The binder covered a mixed surface on its target, a domain of unknown function (DUF) from Eubacteriales, based on an E. rectale gene description. The site combined an exposed strand edge, a greasy helix face and a rim rich in arginines. Every structure and binding effect described here was computed, not measured.

Target sequence: MKSGLKYLEKNLCDSIFEMMLKLGESHNRSICIYYTPELAAYLTGTDVNDVAEKLILFKAFVKERLGNIDIEAASDNRYGIRVYSDGIDKIMKSNPRRLFLKKLIEVIRKRDCGIERIKEIFAEESTDFVCEEIDDSEFQYVIYFKDENIDEYKYCFTFDVMGSYYHRLIDYDYEHLIHDGCGLKH

Starting binder, 67 residues: MRRQIYQARDLEDLESGRWYPVRLVEEDGTAYAYIAYGATPANPDADPFDEDNRVPAEELEFELVLE

Structure prediction before any mutation:
Amino acid sequence: MKSGLKYLEKNLCDSIFEMMLKLGESHNRSICIYYTPELAAYLTGTDVNDVAEKLILFKAFVKERLGNIDIEAASDNRYGIRVYSDGIDKIMKSNPRRLFLKKLIEVIRKRDCGIERIKEIFAEESTDFVCEEIDDSEFQYVIYFKDENIDEYKYCFTFDVMGSYYHRLIDYDYEHLIHDGCGLKH
Amino acid sequence: MRRQIYQARDLEDLESGRWYPVRLVEEDGTAYAYIAYGATPANPDADPFDEDNRVPAEELEFELVLE
């Protein structure tokens, strides 16, 4: 299990990066990412009861890279991490996944997107990827590169009348999915 | 399973603080958010592509909920 303040930072930055690409950079305000206490505990490698204290350390930990951030305790038992425009600008300057994600996000926005078009996007990065049909109530496919150095995430895709979307999974999501009996691996 | 839920709030309603789940879609080169209240569990037959159910993303503030 990978954990520590740097893994929370990676998750936060990758999530903001994807969100900004999906928005087409039309949004110019701060972004808040909400974490359950359990997810934050997993990412930081701490007890769930110590998450609030750990997030105070996280604020100092990222200050030079992301500037000032704010930790918000939400009324629905979540922690919000708010990143402001200067931090977002730094996140958007460099990500090795930029070209791949831009192609992927452009394609899934189209209402006529199908799984074969998505597989073409993956193949452009590396032909050595896995695409598996899954028996799940929400997702129809999981796709990932065998070489994690290209992209370490597993991507679950669904298709509906509005097109396609994906959830980017980490090990926590995958373990949680297995425990909920969603059928990713039986 | 839901891990990444986009929520939006109208820039004109910042004081209300009400956030609603959205789906991001591109149409004719413009990013839109389709607000879930058109096709809710209470009204599952609503047409999610009705133009009355979409808002240009530039008119909204967004947040992401990870569960």
């Amino acid at each position: 299990m990978k954990s520590g303040l740097k893994y929370l930072e990676k998750n936060l930055c990758d999530s903001i990066f994807e969100m900004m690409l999906k928005l087409g950079e039309s949004h110019n305000r701060s972004i808040c990412i909400y974490y359950t206490p359990e997810l934050a505990a997993y990412l930081t490698g701490t007890d769930v009861n110590d998450v609030a204290e750990k997030l105070i350390l996280f604020k100092a930990f990222v200050k030079e890279r992301l500037g000032n951030i704010d930790i918000e305790a939400a009324s629905d038992n979540r922690y919000g991490i708010r990143v402001y425009s200067d931090g977002i600008d730094k996140i958007m300057k460099s990500n090795p996944r930029r070209l791949f994600l831009k192609k992927l996000i452009e394609v899934i926005r189209k209402r006529d997107c199908g799984i074969e078009r998505i597989k073409e996007i993956f193949a452009e990065e590396s032909t050595d990827f896995v695409c598996e049909e899954i028996d799940d109530s929400e997702f129809q496919y999981v796709i990932y590169f065998k070489d994690e150095n290209i992209d370490e995430y597993k991507y679950c895709f669904t298709f509906d009348v509005m097109g396609s979307y994906y959830h980017r999974l980490i090990d926590y999501d995958y373990e949680h999915l297995i425990h909920d009996g969603c059928g990713l691996k039986h | 399973m839901r891990r990444q839920i986009y929520q939006a709030r109208d820039l004109e309603d910042l004081e209300s603080g009400r956030w609603y789940p959205v789906r991001l879609v591109e149409e004719d080169g413009t990013a839109y958010a389709y607000i879930a209240y058109g096709a809710t569990p209470a009204n599952p037959d609503a047409d999610p592509f009705d133009e009355d159910n979409r808002v240009p993303a530039e008119e909204l503030e967004f947040e992401l909920v990870l569960e």

At the start, the binder's fourth strand paired with target C32 and Y34, while binder Y6, L24 and F62 lay against the helix bearing target M19, K22 and L23. From the second strand, binder R23, E26 and E27 formed salt bridges to target D160, R109 and R111, respectively. Each step made substitutions in the baseline, the best binder up to that point.

Step 1, A31V+E58S, was predicted to stabilize the complex. In the third strand, valine kept alanine's glancing contact with target K22 and L23 and also brushed R109. At loop position 58, where glutamate had no lasting partner, the backbone now hydrogen-bonded to target H27. Either change could have helped, and both entered the baseline.

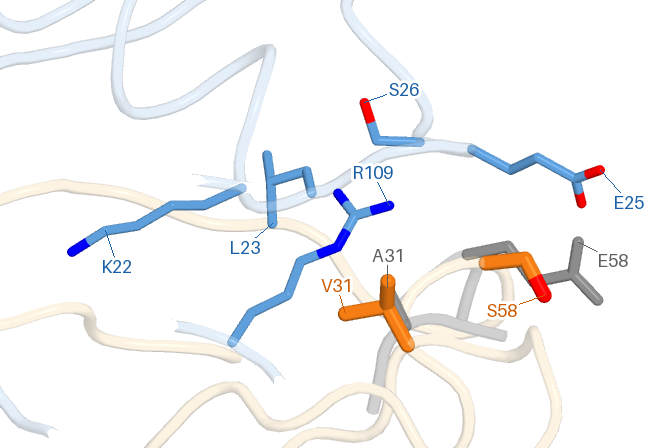
A31V+E58S near target K22, L23 and R109, with old side chains gray, new ones orange and target residues blue. Each close-up shows one of several predicted models, with close polar atoms joined by dashes; the text follows the consensus of the predictions, so the two can differ.

Step 2, L11S+E63F, ranked lower. The small serine gave up the loop leucine's contact with target H27. In the fourth strand, phenylalanine still lay against target C32 and Y34, but could not reproduce glutamate's hydrogen bond to Y34 or its salt bridge to R82. Those losses plausibly explained the drop, and the pair was discarded.

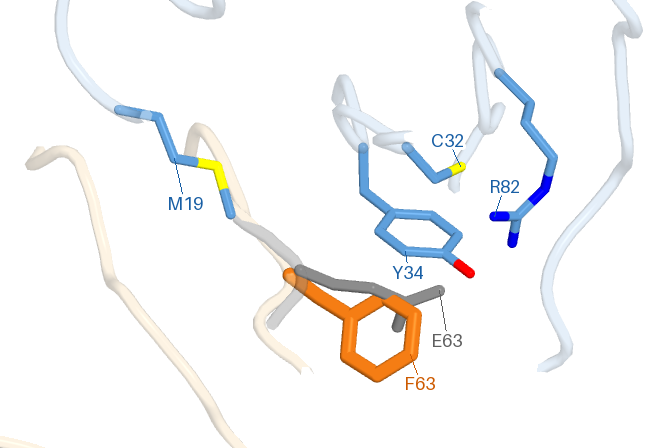
E63F with target M19, C32, Y34 and R82.

In step 3, the predicted effect of E27Q+A57N+S58H was negative. Neutral glutamine lost the salt bridge to target R111, and the loop at binder positions 57 and 58 let go of target L23 and H27. Binder E26 also lost its backbone pairing with target R109. With losses in several places, no single substitution could be blamed.

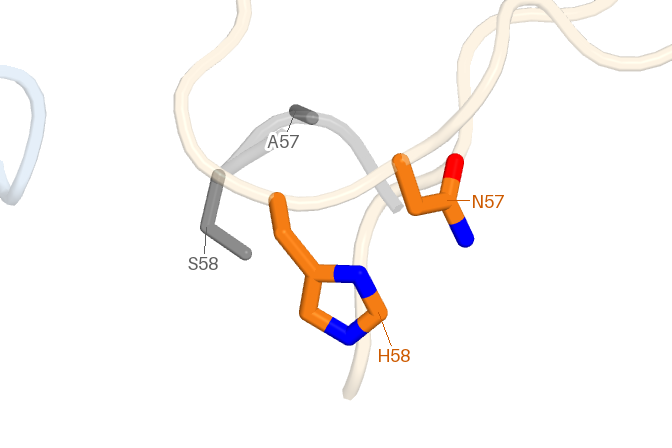
A57N+S58H, with the old binder laid onto the new pose and no target residue near enough to draw.

F62V+L66I, step 4, also ranked below the baseline. Both fourth-strand positions stayed hydrophobic. Valine touched target M19 as well as L23, and isoleucine kept leucine's contacts with target I33, Y35 and L39, along with the backbone pairing. The contacts did not explain the decline.

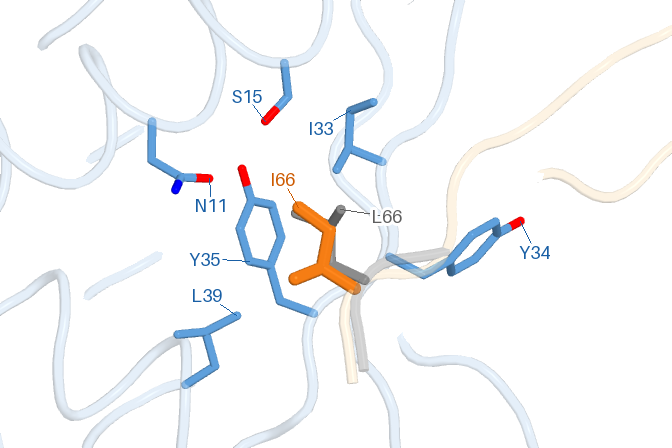
L66I among target I33, Y34, Y35 and L39.

Step 5, L66R+E67L, was predicted to stabilize the complex strongly. Arginine gave up target I33 but kept the strand pairing, lay along Y34, Y35 and L39, and added a salt bridge to D173 and a backbone hydrogen bond to R78. Its long aliphatic stem and charged tip seemed well suited to a greasy patch with an acid nearby. The terminal leucine only grazed target T36 and R78, forfeiting glutamate's salt bridge to the latter. The contacts pointed toward the arginine, though it was never tested alone. Both substitutions were carried forward.

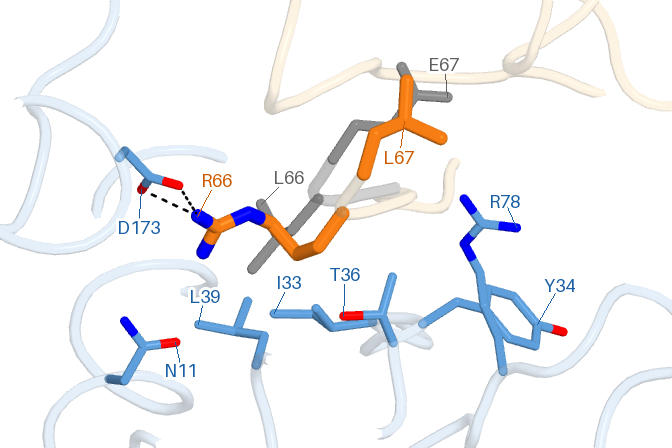
L66R+E67L with target Y34, T36, L39, R78 and D173.

With A57R+V65L in step 6, the design ranked far lower. The loop arginine hydrogen-bonded to target L23, S26 and N28, where alanine had only skimmed L23, and the strand leucine added target Y34 to its contact with R78. Elsewhere, binder Y6 slipped off target H167 and binder R23 off target M162. The larger side chains may have shifted the fit, but the contacts gave no clear reason for so steep a fall.

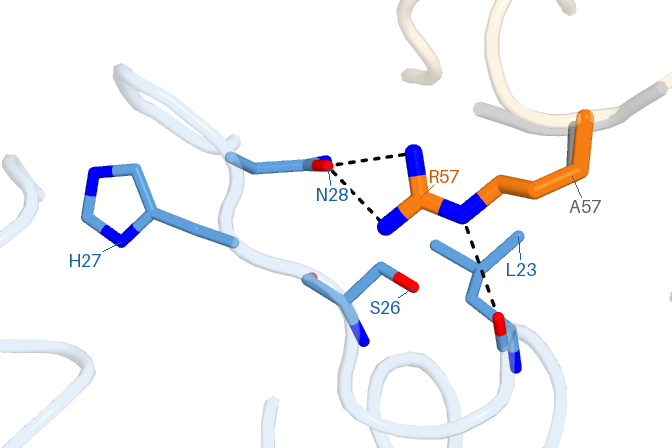
A57R beside target L23, S26, H27 and N28.

Step 7, L60A+F62P+E63K, had a large negative predicted effect, and the binder could no longer be placed reliably. Binder L60 had grazed target N28, F62 had covered M19 and L23, and E63 had rested on Y34. Proline lacks a backbone NH and fits poorly in most strands, so it may have disrupted the pairing strand, although the accompanying truncation and charge reversal could also have contributed.

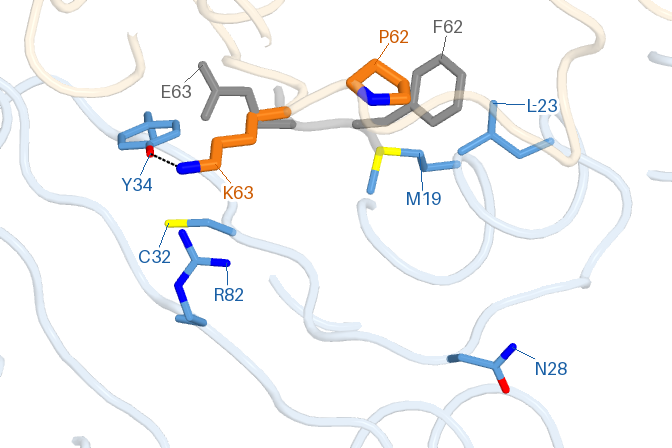
F62P+E63K with target M19, L23, C32, Y34 and R82.

Y6L+E63L, in step 8, was predicted to destabilize the complex severely. The first-strand tyrosine had spanned target M19, K22 and H167 and hydrogen-bonded to K22; leucine reached only M19. At position 63, leucine kept target Y34 and added C32. The lost ring and hydroxyl were the more visible cost, though step 2 had also fared poorly with a hydrophobe at 63.

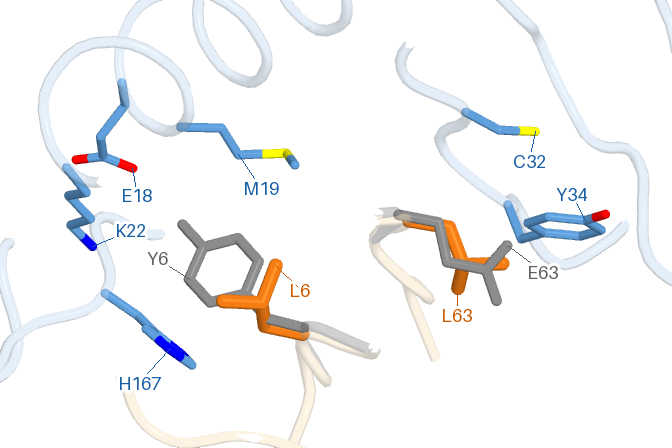
Y6L+E63L with target M19, K22, C32, Y34 and H167.

Step 9, E27D+L67H, left the ranking essentially unchanged. Aspartate preserved the salt bridge to target R111, suggesting that charge mattered more than length at binder position 27. The terminal histidine hydrogen-bonded to target R78 without evident benefit, and the baseline stayed as it was.

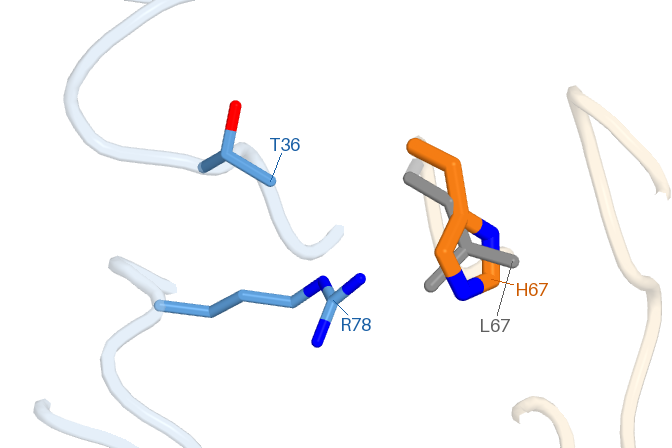
L67H beside target T36 and R78.

L11V+R23V+E26K ranked far lower in step 10 and yielded no trustworthy model of the complex. Binder L11 was by then clear of the target, but R23 had bridged to target D160, lain across M162 and Y165, and hydrogen-bonded to the neighboring backbone. Binder E26 had held target R109 by both side chain and backbone. Removing one charge and reversing the other probably undermined the second strand's grip.

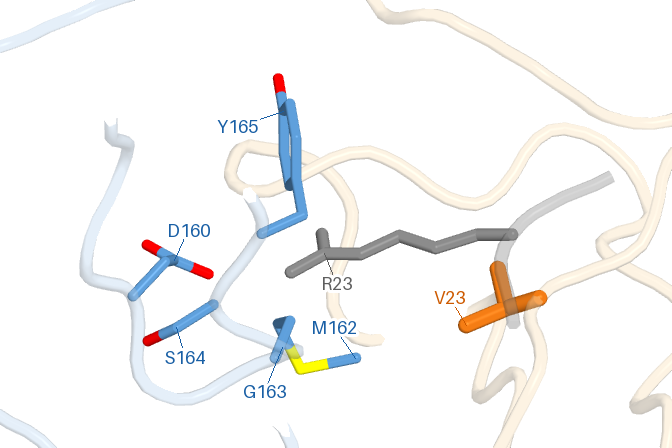
R23V with target D160, M162, G163, S164 and Y165.

For step 11, P41A+A42D+F49Y, the predicted effect was positive. In a loop that had made no contact at positions 41 or 42, aspartate now formed a salt bridge with target R78, despite lying near the like charge of D76. Position 41 stayed free, and tyrosine lost phenylalanine's contact with target M162. Binder R66 also gained backbone pairing with target T36. The new bonds may have outweighed the costs, and all three substitutions joined the baseline.

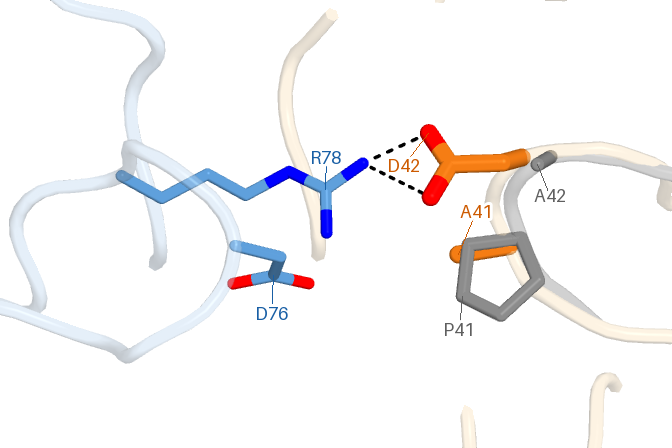
A42D+P41A near target D76 and R78.

Step 12, E26Q+L64D, was predicted to be strongly destabilizing, leaving the binder's position uncertain. Glutamine removed the charge that had paired with target R109. Binder L64 had sat against target I33 while its backbone bonded to C32 and Y34, so aspartate put a charge into a nonpolar spot on the paired strand. Either could have been costly.

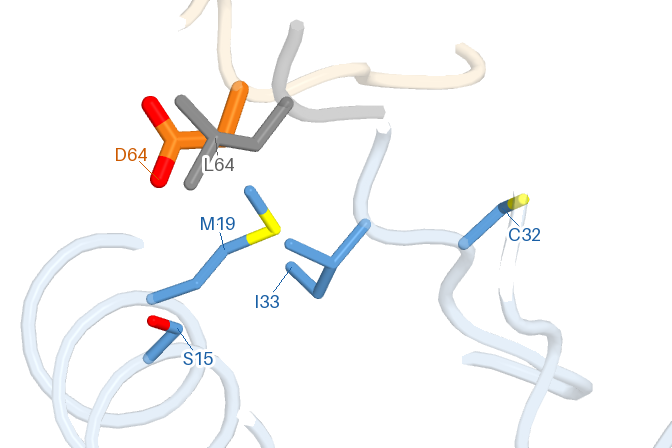
L64D with target S15, M19, C32 and I33.

R23Y+F62R+L67G, step 13, likewise ranked far lower, with no dependable placement. Tyrosine could not replace arginine's salt bridge to target D160, and the new arginine brought a charge to where phenylalanine had covered target M19 and L23. Both looked more consequential than removing the terminal leucine's faint contacts, but their effects could not be separated.

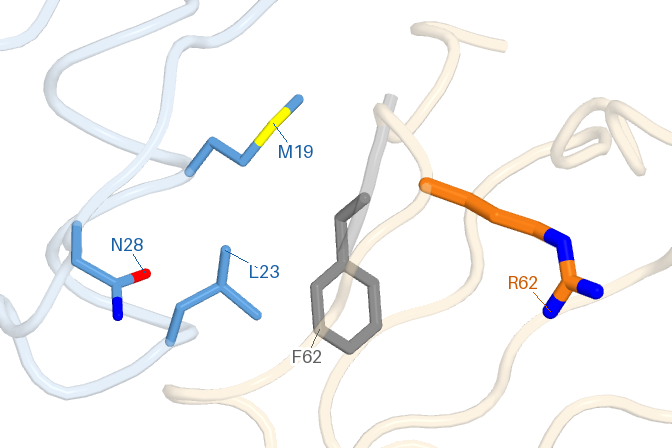
F62R near target M19, L23 and N28.

The predicted effect of L14A+L67F in step 14 was neutral, and neither was kept. Loop position 14 stayed off the target. Phenylalanine brushed target T36, R78 and Y172, as leucine had, and now L39 too, apparently too lightly for its extra bulk to count.

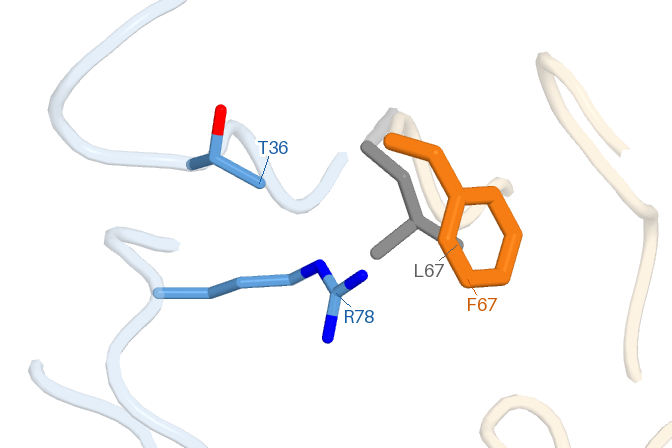
L67F beside target T36 and R78.

In step 15, Y6K+L14W+E51M was predicted to destabilize the complex markedly. Lysine lost tyrosine's contacts with target M19, K22 and H167 and put a positive charge beside K22. Tryptophan at 14 did not engage the target, and methionine at loop position 51 touched target M162 just as glutamate had. As in step 8, position 6 was the likeliest culprit.

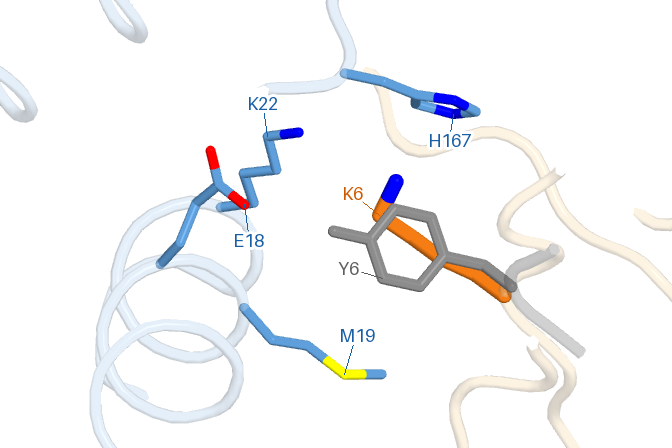
Y6K with target E18, M19, K22 and H167.

Step 16, R2A+L24H+F62W, fell far down the ranking and gave no credible binding arrangement. Alanine removed the side chain that had touched target E138. Binder L24 had rested on target K22 and L23, and F62 on M19 and L23. A more polar histidine and a bulkier tryptophan may together have spoiled the fit against that helix.

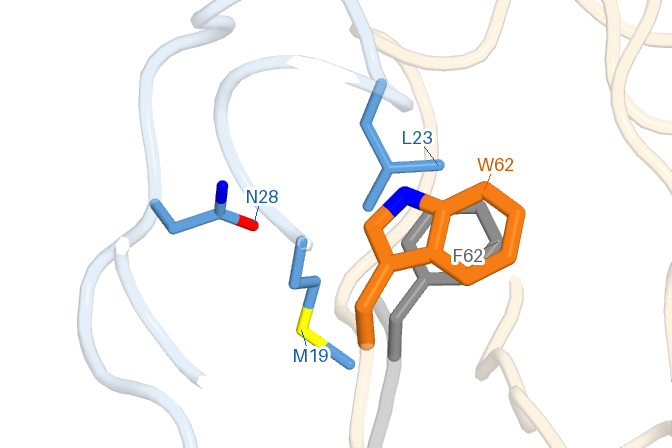
F62W near target M19, L23 and N28.

L14E+L67K, in step 17, ranked level with the baseline and was not adopted. Position 14 again made no contact, while lysine grazed target T36 and R78 and no longer reached Y172. Both binder positions appeared to tolerate a charge.

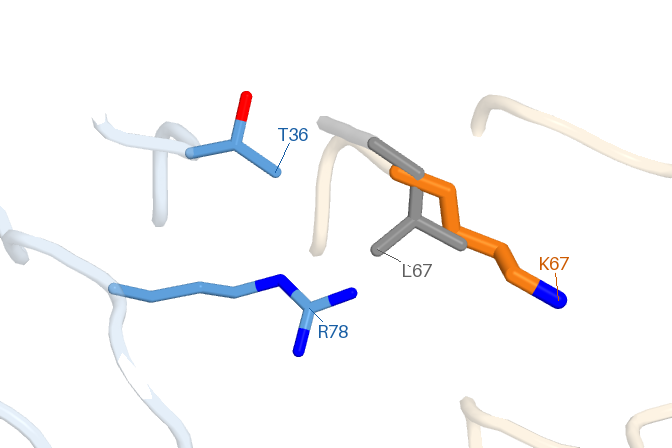
L67K beside target T36 and R78.

Step 18, R2E+E26R, had a strongly negative predicted effect. Near the binder's N-terminus, glutamate left target E138 and sat against D173, acid beside acid. Arginine at 26 still touched target R109 but lost the salt bridge, the backbone pairing and the contact with K110. Both reversals brought like charges together, which probably accounted for the result.

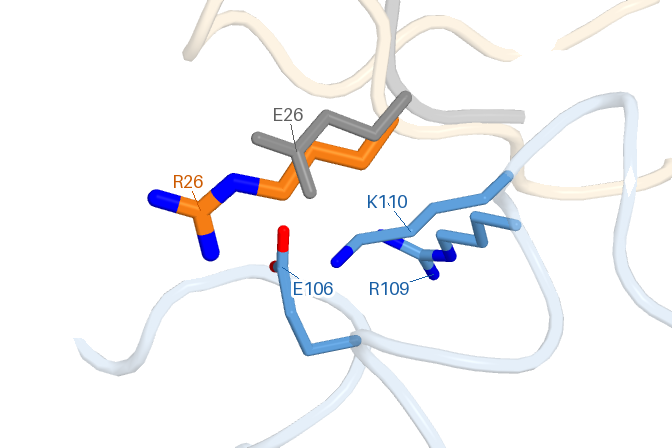
E26R with target E106, R109 and K110.

The best design was the baseline from step 11, carrying A31V+P41A+A42D+F49Y+E58S+L66R+E67L. It ranked far above the start, and its interface was predicted with confidence.

Final binder: MRRQIYQARDLEDLESGRWYPVRLVEEDGTVYAYIAYGATADNPDADPYDEDNRVPASELEFELVRL

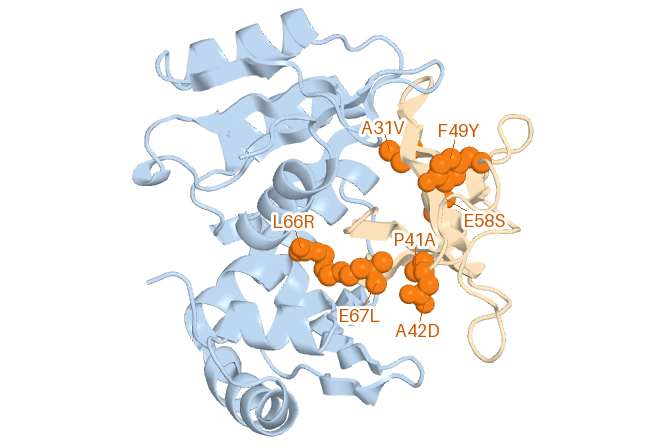
The final complex, with the target pale blue, the binder pale orange and side chains that differ from the start as orange spheres.

Overall, the predictions favored a binder whose fourth strand paired with target C32, Y34 and T36, with leucine at 64 against target I33 and arginine at 66 reaching across Y35 and L39 to D173. Against the helix bearing target M19, K22 and L23, they favored tyrosine at binder position 6, leucine at 24 and phenylalanine at 62. Around the rim they favored complementary charges: binder R23 for target D160, and acids at binder positions 26, 27 and 42 for target R109, R111 and R78. Binder positions 14 and 67 accepted varied side chains.

Since substitutions always came in groups, these assignments remained inferences. The predictions argued against proline in the pairing strand, charges at binder positions 6, 62 or 64, replacing binder E63, and removing or reversing the charges at 2, 23, 26 and 27. They also gave no reason to add bulk simply to make more contacts.